# Mutating a minibinder against an archaeal NUDIX hydrolase

The target was a NUDIX hydrolase from a Thermoprotei archaeon.

Target sequence: MDREYLPSMSIEQAFLPNGRKVEVRVVRHPGAVAILPVFNDRRLILLRQYRPTINRWLVEIPAGTLKPGETPEDCARRELLEETGYEAEELTKLLEVYLAPGYSDELLHVFIAKGLRFKGASPRLDEVIETMTIELSEALEMVARNEIRDAKTIAALLYLASFQRQL

Starting binder sequence: GRLVFRSPFPADKRLTEDDYDILAHEAVQFMRRSSGRRRDAREFVEKFQAAVEASGGRMTGAEAEAVANRLLNE

Predicted structure:
């Protein structure tokens, strides 16, 4: 089992804006990316992914943790290829979010990937996670019915639908 | 055994560039589920793309399905 990028917990001293010192328990995280892959006709690629921490399959956009020295864009290209087998001509930052700032400093860099080309060379898909290609309207209906329960995926879909109407 | 892949597209639909990528992707997923083997999909994708280019990018769903099945059973 590969554990190279597991988050670590620490107990740290911090100063509040009023100058008071507090103890914080934090899961330190190297950072992560998520990728919303979009075809020219606005169909999306999503994954069904098993999450052992909750013992459930979730519908998610592709995502992964930064490796040491890796830029978010390089990570996004690598994770997209590894998880879906696609390369993208264009990656554009959609947003950045703190996923759970009450206990982790994880910052998630969310990209839109366009100009998708299927290459088939995915080193980790052989046992795996099914990809699905669906229309944005169908994905949004899944959000409305709580069939998509992954926070980063919901945020990316709703952000796209609300603020990026000219895709 | 002989593999029988079914395209996700209607038989008479003229496929777009995106449709070809989606069909190739679905064929690869089918191949991996059906063979029980870890297979390098690069050769399939390269040959499929070559067939698309040879057609001038003008295949229907039925034609692309036939190409994919031919390649899967080589």
């Amino acid at each position: 089992m590969d554990r190279e990028y597991l988050p670590s917990m620490s107990i740290e001293q911090a100063f509040l804006p009023n100058g008071r010192k507090v103890e914080v328990r934090v899961v330190r995280h190297p950072g992560a990316v998520a990728i919303l892959p979009v075809f020219n006709d606005r169909r999306l690629i999503l994954l069904r992914q098993y999450r052992p921490t909750i013992n459930r399959w979730l519908v998610e956009i592709p995502a992964g943790t930064l490796k040491p020295g890796e830029t978010p864009e390089d990570c996004a290209r690598r994770e997209l290829l590894e998880e879906t087998g696609y390369e993208a001509e264009e990656l554009t930052k959609l947003l950045e979010v703190y996923l759970a700032p009450g206990y982790s400093d994880e910052l998630l860099h969310v990209f839109i990937a366009k100009g998708l080309r299927f290459k088939g060379a995915s080193p980790r898909l052989d046992e795996v996670i099914e990809t699905m290609t669906i229309e944005l309207s169908e994905a949004l209906e899944m959000v409305a019915r709580n069939e998509i329960r992954d926070a980063k995926t919901i945020a990316a879909l709703l952000y796209l639908a609300s603020f990026q109407r000219q895709l | 055994g002989r593999l029988v892949f079914r395209s996700p597209f209607p038989a008479d639909k003229r496929l777009t560039e995106d449709d070809y990528d989606i069909l190739a992707h679905e064929a690869v997923q089918f191949m991996r589920r059906s063979s029980g083997r870890r297979r390098d999909a690069r050769e399939f994708v390269e040959k499929f793309q070559a067939a698309v280019e040879a057609s001038g990018g003008r295949m229907t769903g039925a034609e692309a399905e036939a190409v994919a099945n031919r390649l899967l059973n080589e």

All structures and outcomes described here were predicted by computation, and none was measured in an experiment.

## Round 1. Gln29 to Glu and Arg42 to Ala

Gln29, on the binder's first helix, hydrogen-bonded to the backbone and side chain of target Thr131, while Arg42, on the second helix, lay against target Ala121. With Gln29 to Glu and Arg42 to Ala in place, predicted binding fell sharply, and the starting design remained the parent sequence.

No reliable complex emerged. Glutamate has glutamine's shape but cannot donate a hydrogen bond from its charged side chain, which may have spoiled the pairing with Thr131. The loss of Arg42 could also have contributed.

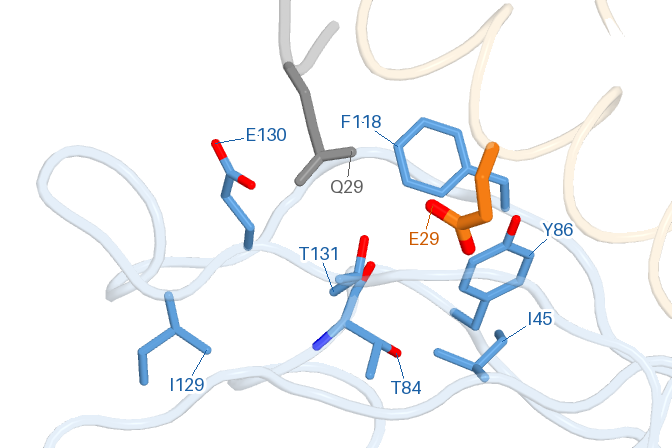
Gln29 to Glu, laid onto the parent's pose near target Tyr86, Glu130 and Thr131, with the old side chain gray, the new one orange and target residues blue. Dashes in these pictures mark polar contacts in a single prediction; the discussion ignores those that don't recur across predictions.

## Round 2. Gln49 to His

Binder Gln49, on the second helix, hydrogen-bonded to the backbone of target Phe118. Gln49 to His gave a better predicted binder, which became the parent sequence.

His49 rested against target Arg117 in place of that bond, and an unfavorable approach of binder Lys13 to target Arg43 disappeared. The flat imidazole ring may have offered Arg117 a better packing surface than the flexible amide had.

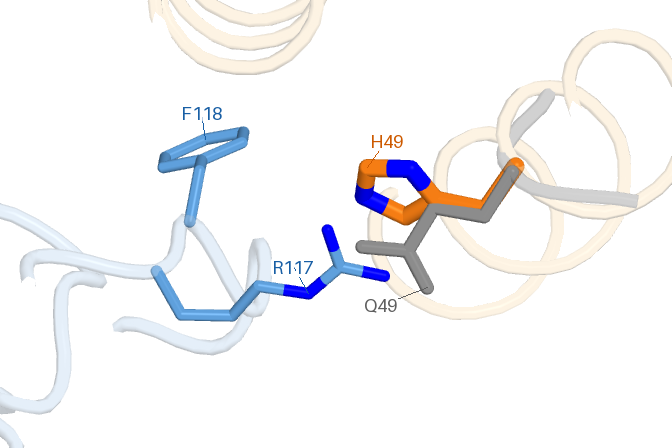
Gln49 to His, beside target Arg117 and Phe118.

## Round 3. Asp19 to Arg and His49 to Trp

Binder Asp19, on the first helix, formed a salt bridge with target Arg43 while lying near target Asp41. Binder His49 touched target Arg117. Under Asp19 to Arg and His49 to Trp, modelled affinity for the target went down, and neither mutation was kept.

Trp49 still met Arg117, which gained a salt bridge to binder Glu17. Arg19, however, put a positive charge beside Arg43. Turning that attraction into repulsion was a plausible cost, although the effect of the larger ring was not isolated.

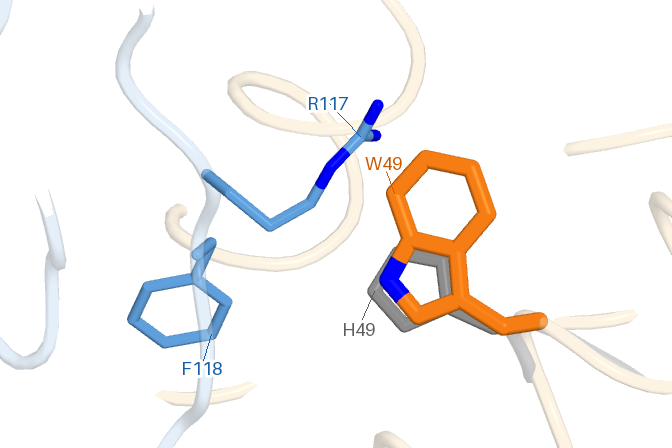
His49 to Trp, beside target Arg117 and Phe118.

## Round 4. Asp18 to Glu and Asp19 to Met

Binder Asp18 lay against target Phe39 and hydrogen-bonded to the backbone of target Asn40, while its neighbor Asp19 paired with target Arg43. With Asp18 to Glu and Asp19 to Met in place, computed binding fell, and the parent sequence stood.

Glu18 preserved the aspartate's contacts and engaged Asn40 more extensively, but Met19 found no lasting partner. The lost salt bridge may have outweighed those gains, or the longer glutamate may have been costlier to hold in position.

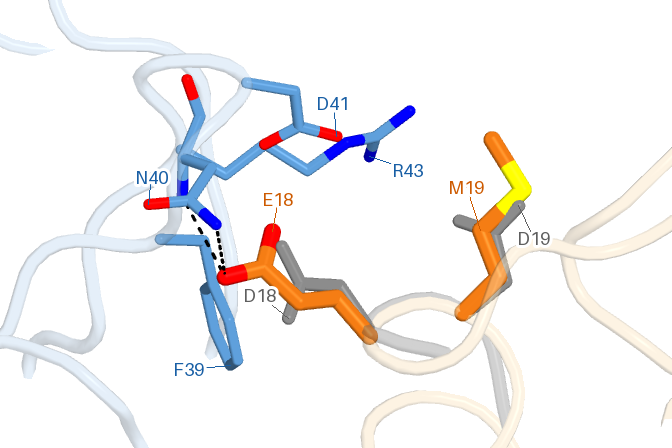
Asp18 to Glu and Asp19 to Met, with target Phe39, Asn40, Asp41 and Arg43.

## Round 5. His25 to Phe

His25, on the binder's first helix, nestled among target Tyr86, Phe118 and Thr131 and hydrogen-bonded to the tyrosine and threonine. His25 to Phe made a far worse binder in the prediction and was discarded.

The variant could not be placed on the target with confidence. Phenylalanine offers a larger ring without nitrogen atoms, so it probably crowded the target's hydroxyl groups while denying them a bonding partner.

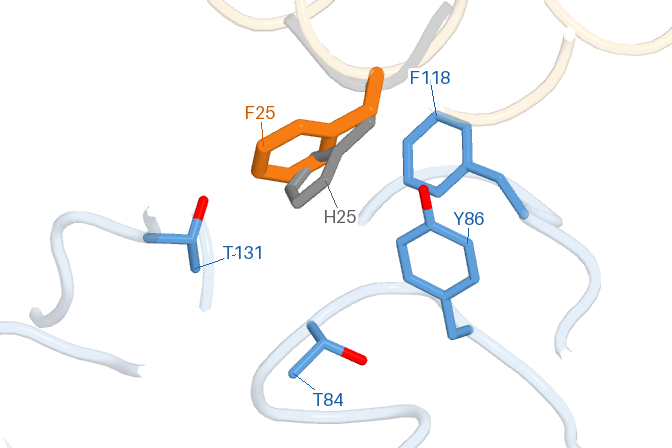
His25 to Phe, among target Thr84, Tyr86, Phe118 and Thr131.

## Round 6. Gln29 to Ser and His49 to Gln

In the parent sequence, Gln29 hydrogen-bonded to target Thr131 and His49 leaned on target Arg117. Under Gln29 to Ser and His49 to Gln, predicted affinity dropped steeply, and both were set aside.

The binding mode became uncertain. Because Gln49 merely restored the starting residue, which had supported a defined interface, suspicion fell mainly on Ser29. Serine was probably too short to reach Thr131 as glutamine had.

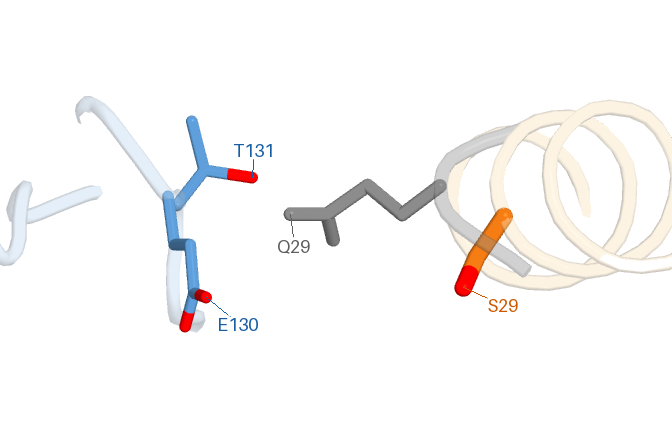
Gln29 to Ser, laid onto the parent's pose beside target Glu130 and Thr131.

## Round 7. Ile22 to Leu

Ile22, on the binder's first helix, fitted against target Phe39, Arg43 and Thr133. Ile22 to Leu yielded a worse predicted binder, so isoleucine stayed.

Leu22 touched the same residues, but the hydrogen bond from the backbone of binder Asp21 to target Tyr86 was lost. Moving the side-chain branch one carbon outward may have changed how the helix sat on the target, even with size and hydrophobicity conserved.

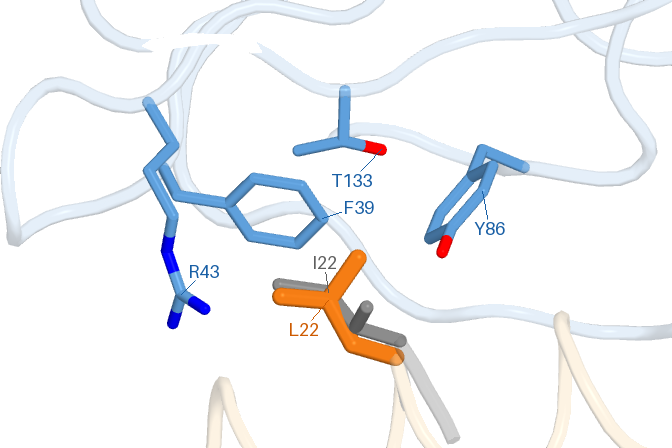
Ile22 to Leu, with target Phe39, Arg43, Tyr86 and Thr133.

## Round 8. Asp18 to Gln

Binder Asp18 contacted target Phe39 and the backbone of target Asn40, despite the like charge of target Asp41 nearby. With Asp18 to Gln in place, modelled binding fell sharply, and the mutation was dropped.

No dependable structure showed where Gln18 went. Any relief of repulsion was evidently insufficient. Since glutamate had preserved the bond to Asn40 in round 4, this target loop appeared to prefer a carboxylate, a stronger hydrogen-bond acceptor than an amide.

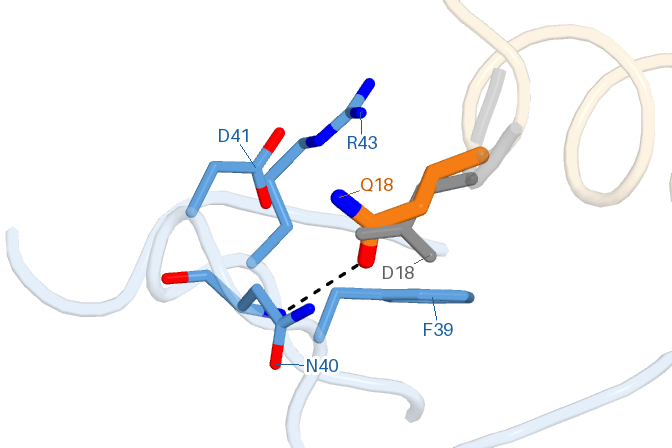
Asp18 to Gln, near target Phe39, Asn40, Asp41 and Arg43.

## Round 9. Ala24 to Tyr and Arg42 to Leu

Binder Ala24 sat against target Phe118, and binder Arg42 against target Ala121. Under Ala24 to Tyr and Arg42 to Leu, computed affinity went far down, leaving the parent sequence unchanged.

No convincing complex was obtained. Tyrosine may have overfilled a space suited to a methyl group. Yet Arg42 had also been replaced in the large loss of round 1, so either mutation could have mattered.

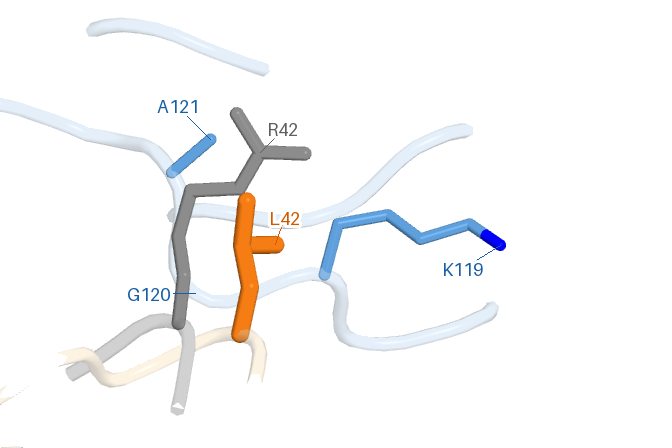
Arg42 to Leu, beside target Lys119, Gly120 and Ala121.

## Round 10. Val45 to Thr

Val45, on the binder's second helix, pressed against target Phe118 and Lys119. Val45 to Thr produced a much worse predicted binder and was not retained.

The variant had no well-defined position on the target. Threonine closely matches valine in shape but exchanges a methyl group for a hydroxyl, so the likely penalty was stripping water from a polar group beside the Phe118 ring.

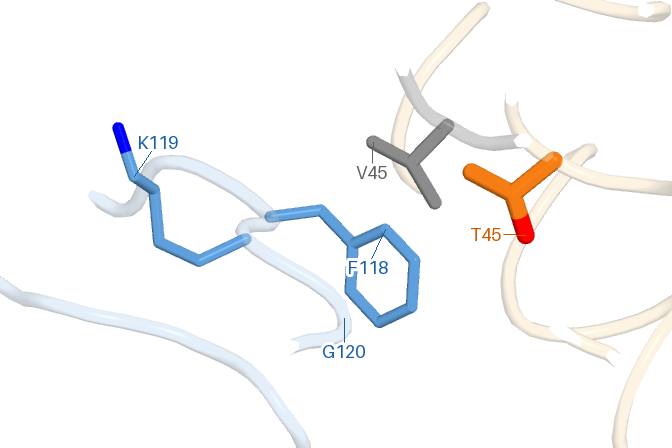
Val45 to Thr, with target Phe118, Lys119 and Gly120.

## Round 11. Ile22 to Ser and His25 to Gln

Binder Ile22 covered target Phe39, Arg43 and Thr133, while binder His25 bridged target Tyr86 and Thr131 and touched target Phe118. Ile22 to Ser with His25 to Gln gave a worse binder in the model, and neither was carried forward.

Gln25 kept histidine's hydrogen bonds, though not its packing against Thr131. Ser22 hydrogen-bonded to Arg43 but gave up the nonpolar contacts. Reduced packing probably explained the decline, even though binder Asp21 now leaned on Tyr86, but the cost could not be divided between the mutations.

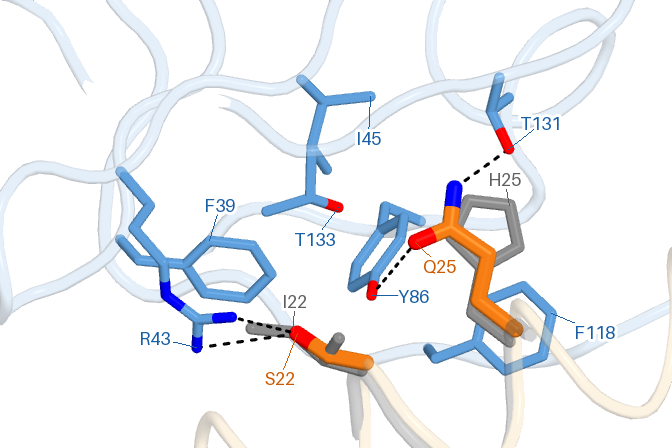
Ile22 to Ser and His25 to Gln, with target Phe39, Arg43, Tyr86, Phe118, Thr131 and Thr133.

## Round 12. Ile22 to Asn and Gln29 to His

Binder Ile22 occupied the patch around target Phe39, and binder Gln29 bonded to target Thr131. With Ile22 to Asn and Gln29 to His in place, predicted binding fell steeply, and the parent sequence was retained.

The complex was too uncertain for contacts to be assigned. Asparagine may have been too polar for the patch, and histidine too rigid to reproduce glutamine's bonding geometry. Either change or both could have been responsible.

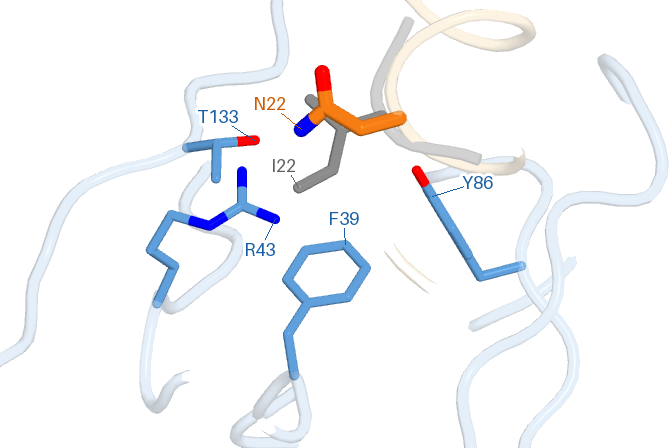
Ile22 to Asn, near target Phe39, Arg43, Tyr86 and Thr133.

## Round 13. Ile22 to Leu and Ala24 to Tyr

Binder Ile22 met target Phe39, Arg43 and Thr133, and binder Ala24 met target Phe118. Under Ile22 to Leu and Ala24 to Tyr, expected affinity went down sharply, and the pair was rejected.

No credible binding mode remained. Leu22 alone had caused a smaller loss and left the complex defined, so the additional damage pointed to Tyr24. Its ring most likely collided with Phe118.

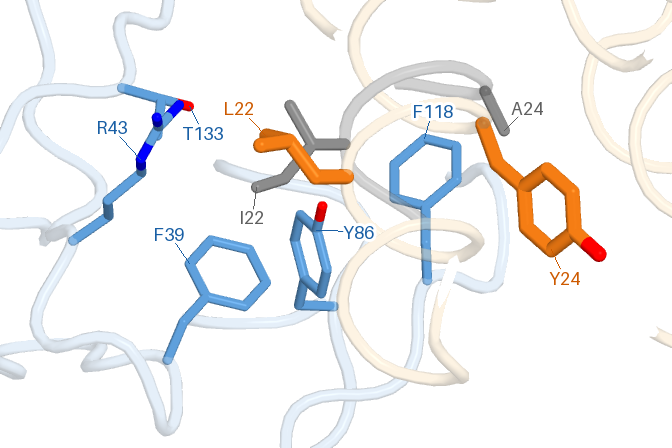
Ile22 to Leu and Ala24 to Tyr, with target Phe39, Arg43, Tyr86, Phe118 and Thr133.

## Round 14. Asp21 to Asn

Binder Asp21 lay against target Arg117 and Phe118, forming a salt bridge with the former and a hydrogen bond to the backbone of the latter. Its own backbone bonded to target Tyr86. With Asp21 to Asn in place, predicted binding rose, and the variant became the parent sequence.

Asn21 surrendered the salt bridge, kept the other contacts and added a hydrogen bond to the backbone of target Leu116. Binder Gln29 meanwhile lost its bond to the backbone of target Thr131. An amide both donates and accepts hydrogen bonds, which may have suited the exposed backbone of this strand better than a carboxylate did.

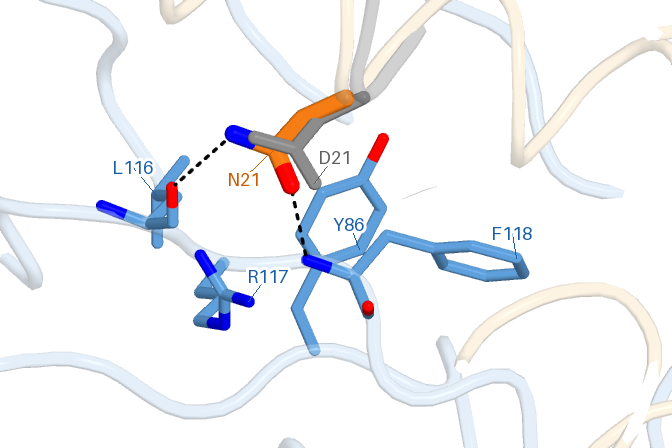
Asp21 to Asn, among target Tyr86, Leu116, Arg117 and Phe118.

## Round 15. Glu53 to Trp

Glu53, on the binder's second helix, only grazed target Arg117. Glu53 to Trp made a worse predicted binder, and glutamate was kept.

Trp53 formed no persistent contact with the target, so direct contacts did not explain the loss. Weaker long-range attraction to Arg117 was one possibility.

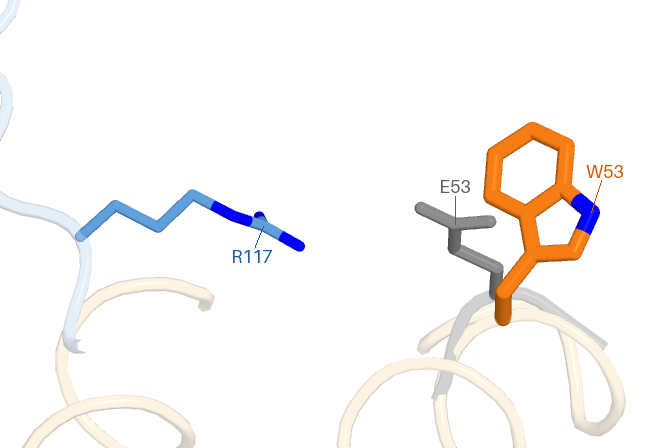
Glu53 to Trp, near target Arg117.

## Round 16. Ala41 to Met

Binder Ala41, also on the second helix, made marginal contact with Gly120 in a target loop. Under Ala41 to Met, modelled affinity held roughly steady, and the parent sequence kept alanine.

Met41 likewise only brushed Gly120. The longer side chain apparently found neither an obstacle nor a useful surface to bury.

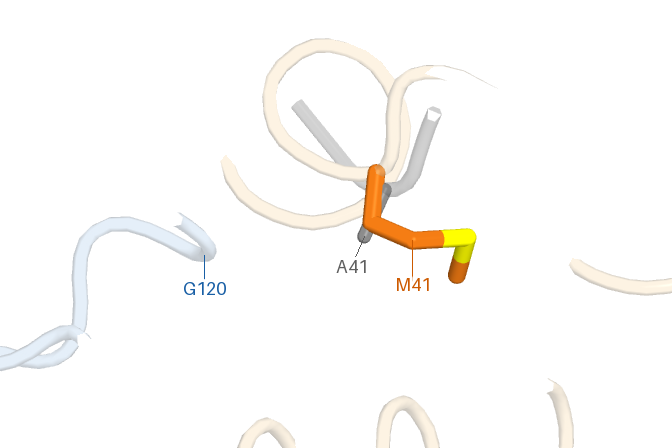
Ala41 to Met, beside target Gly120.

## Round 17. His25 to Asn and Val45 to Ala

Binder His25 hydrogen-bonded to target Tyr86 and Thr131 and touched target Phe118, while binder Val45 rested on target Phe118 and Lys119. With His25 to Asn and Val45 to Ala in place, computed binding rose, and both were carried forward.

Asn25 lay against Tyr86 and Phe118 and kept the bond to Thr131, though not that to Tyr86. Ala45 retained valine's partners. Binder Gln29 regained its bond to the Thr131 backbone and packed against that residue, and binder Ala41 settled onto target Gly120. The smaller side chains may have let both helices sit closer to the target, but neither mutation could be credited alone.

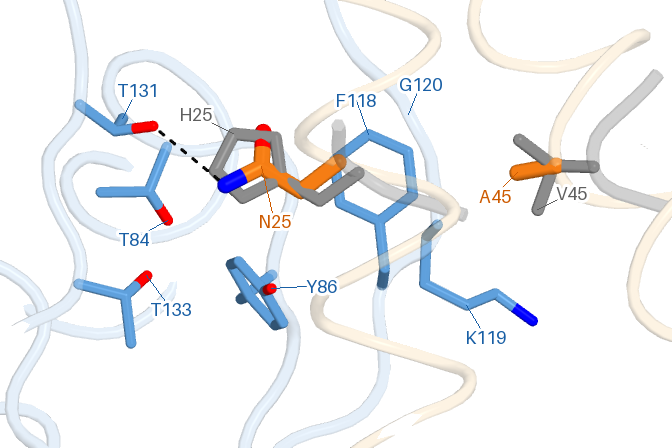
His25 to Asn and Val45 to Ala, with target Tyr86, Phe118, Lys119, Gly120 and Thr131.

## The final design and the target's preferences

The best design combined Asp21 to Asn, His25 to Asn, Val45 to Ala and Gln49 to His. It was predicted to bind far better than the starting design, and its interface was modelled with confidence.

Final binder sequence: GRLVFRSPFPADKRLTEDDYNILANEAVQFMRRSSGRRRDAREFAEKFHAAVEASGGRMTGAEAEAVANRLLNE

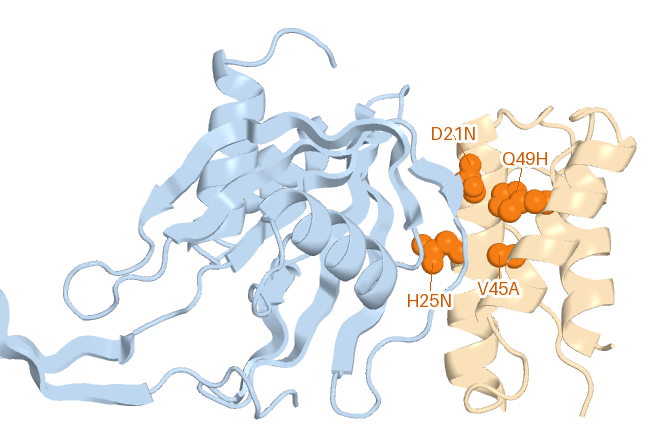
The whole final complex, with the target pale blue, the binder pale orange and the side chains that differ from the start shown as orange spheres.

The predictions favored a binder that surrounded target Phe118 with compact side chains, here Asn21, Ala24, Asn25, Val28 and Ala45. Binder His49 completed this region by lying against target Arg117 and, in the final complex, bonding to the Phe118 backbone. At binder position 22, isoleucine suited the patch of target Phe39, Arg43 and Thr133 better than leucine, and the variants with polar residues there also fared worse.

Around this packing, the predictions favored polar groups matched to the target's backbone and hydroxyls. On the binder these were aspartate at 18 for the target's Asn40 loop, a neutral amide at 21 for its Phe118 strand, and a small hydrogen-bonding residue at 25 together with glutamine at 29 for its Thr131.

They disfavored a bulky ring at binder position 24, a nonpolar ring at 25, a hydroxyl at 45 and loss of the charge at 18. Replacing binder Asp19 or Arg42 also accompanied losses, though only in paired mutations. Larger hydrophobic residues at the binder's peripheral positions 41 and 53 brought no predicted benefit.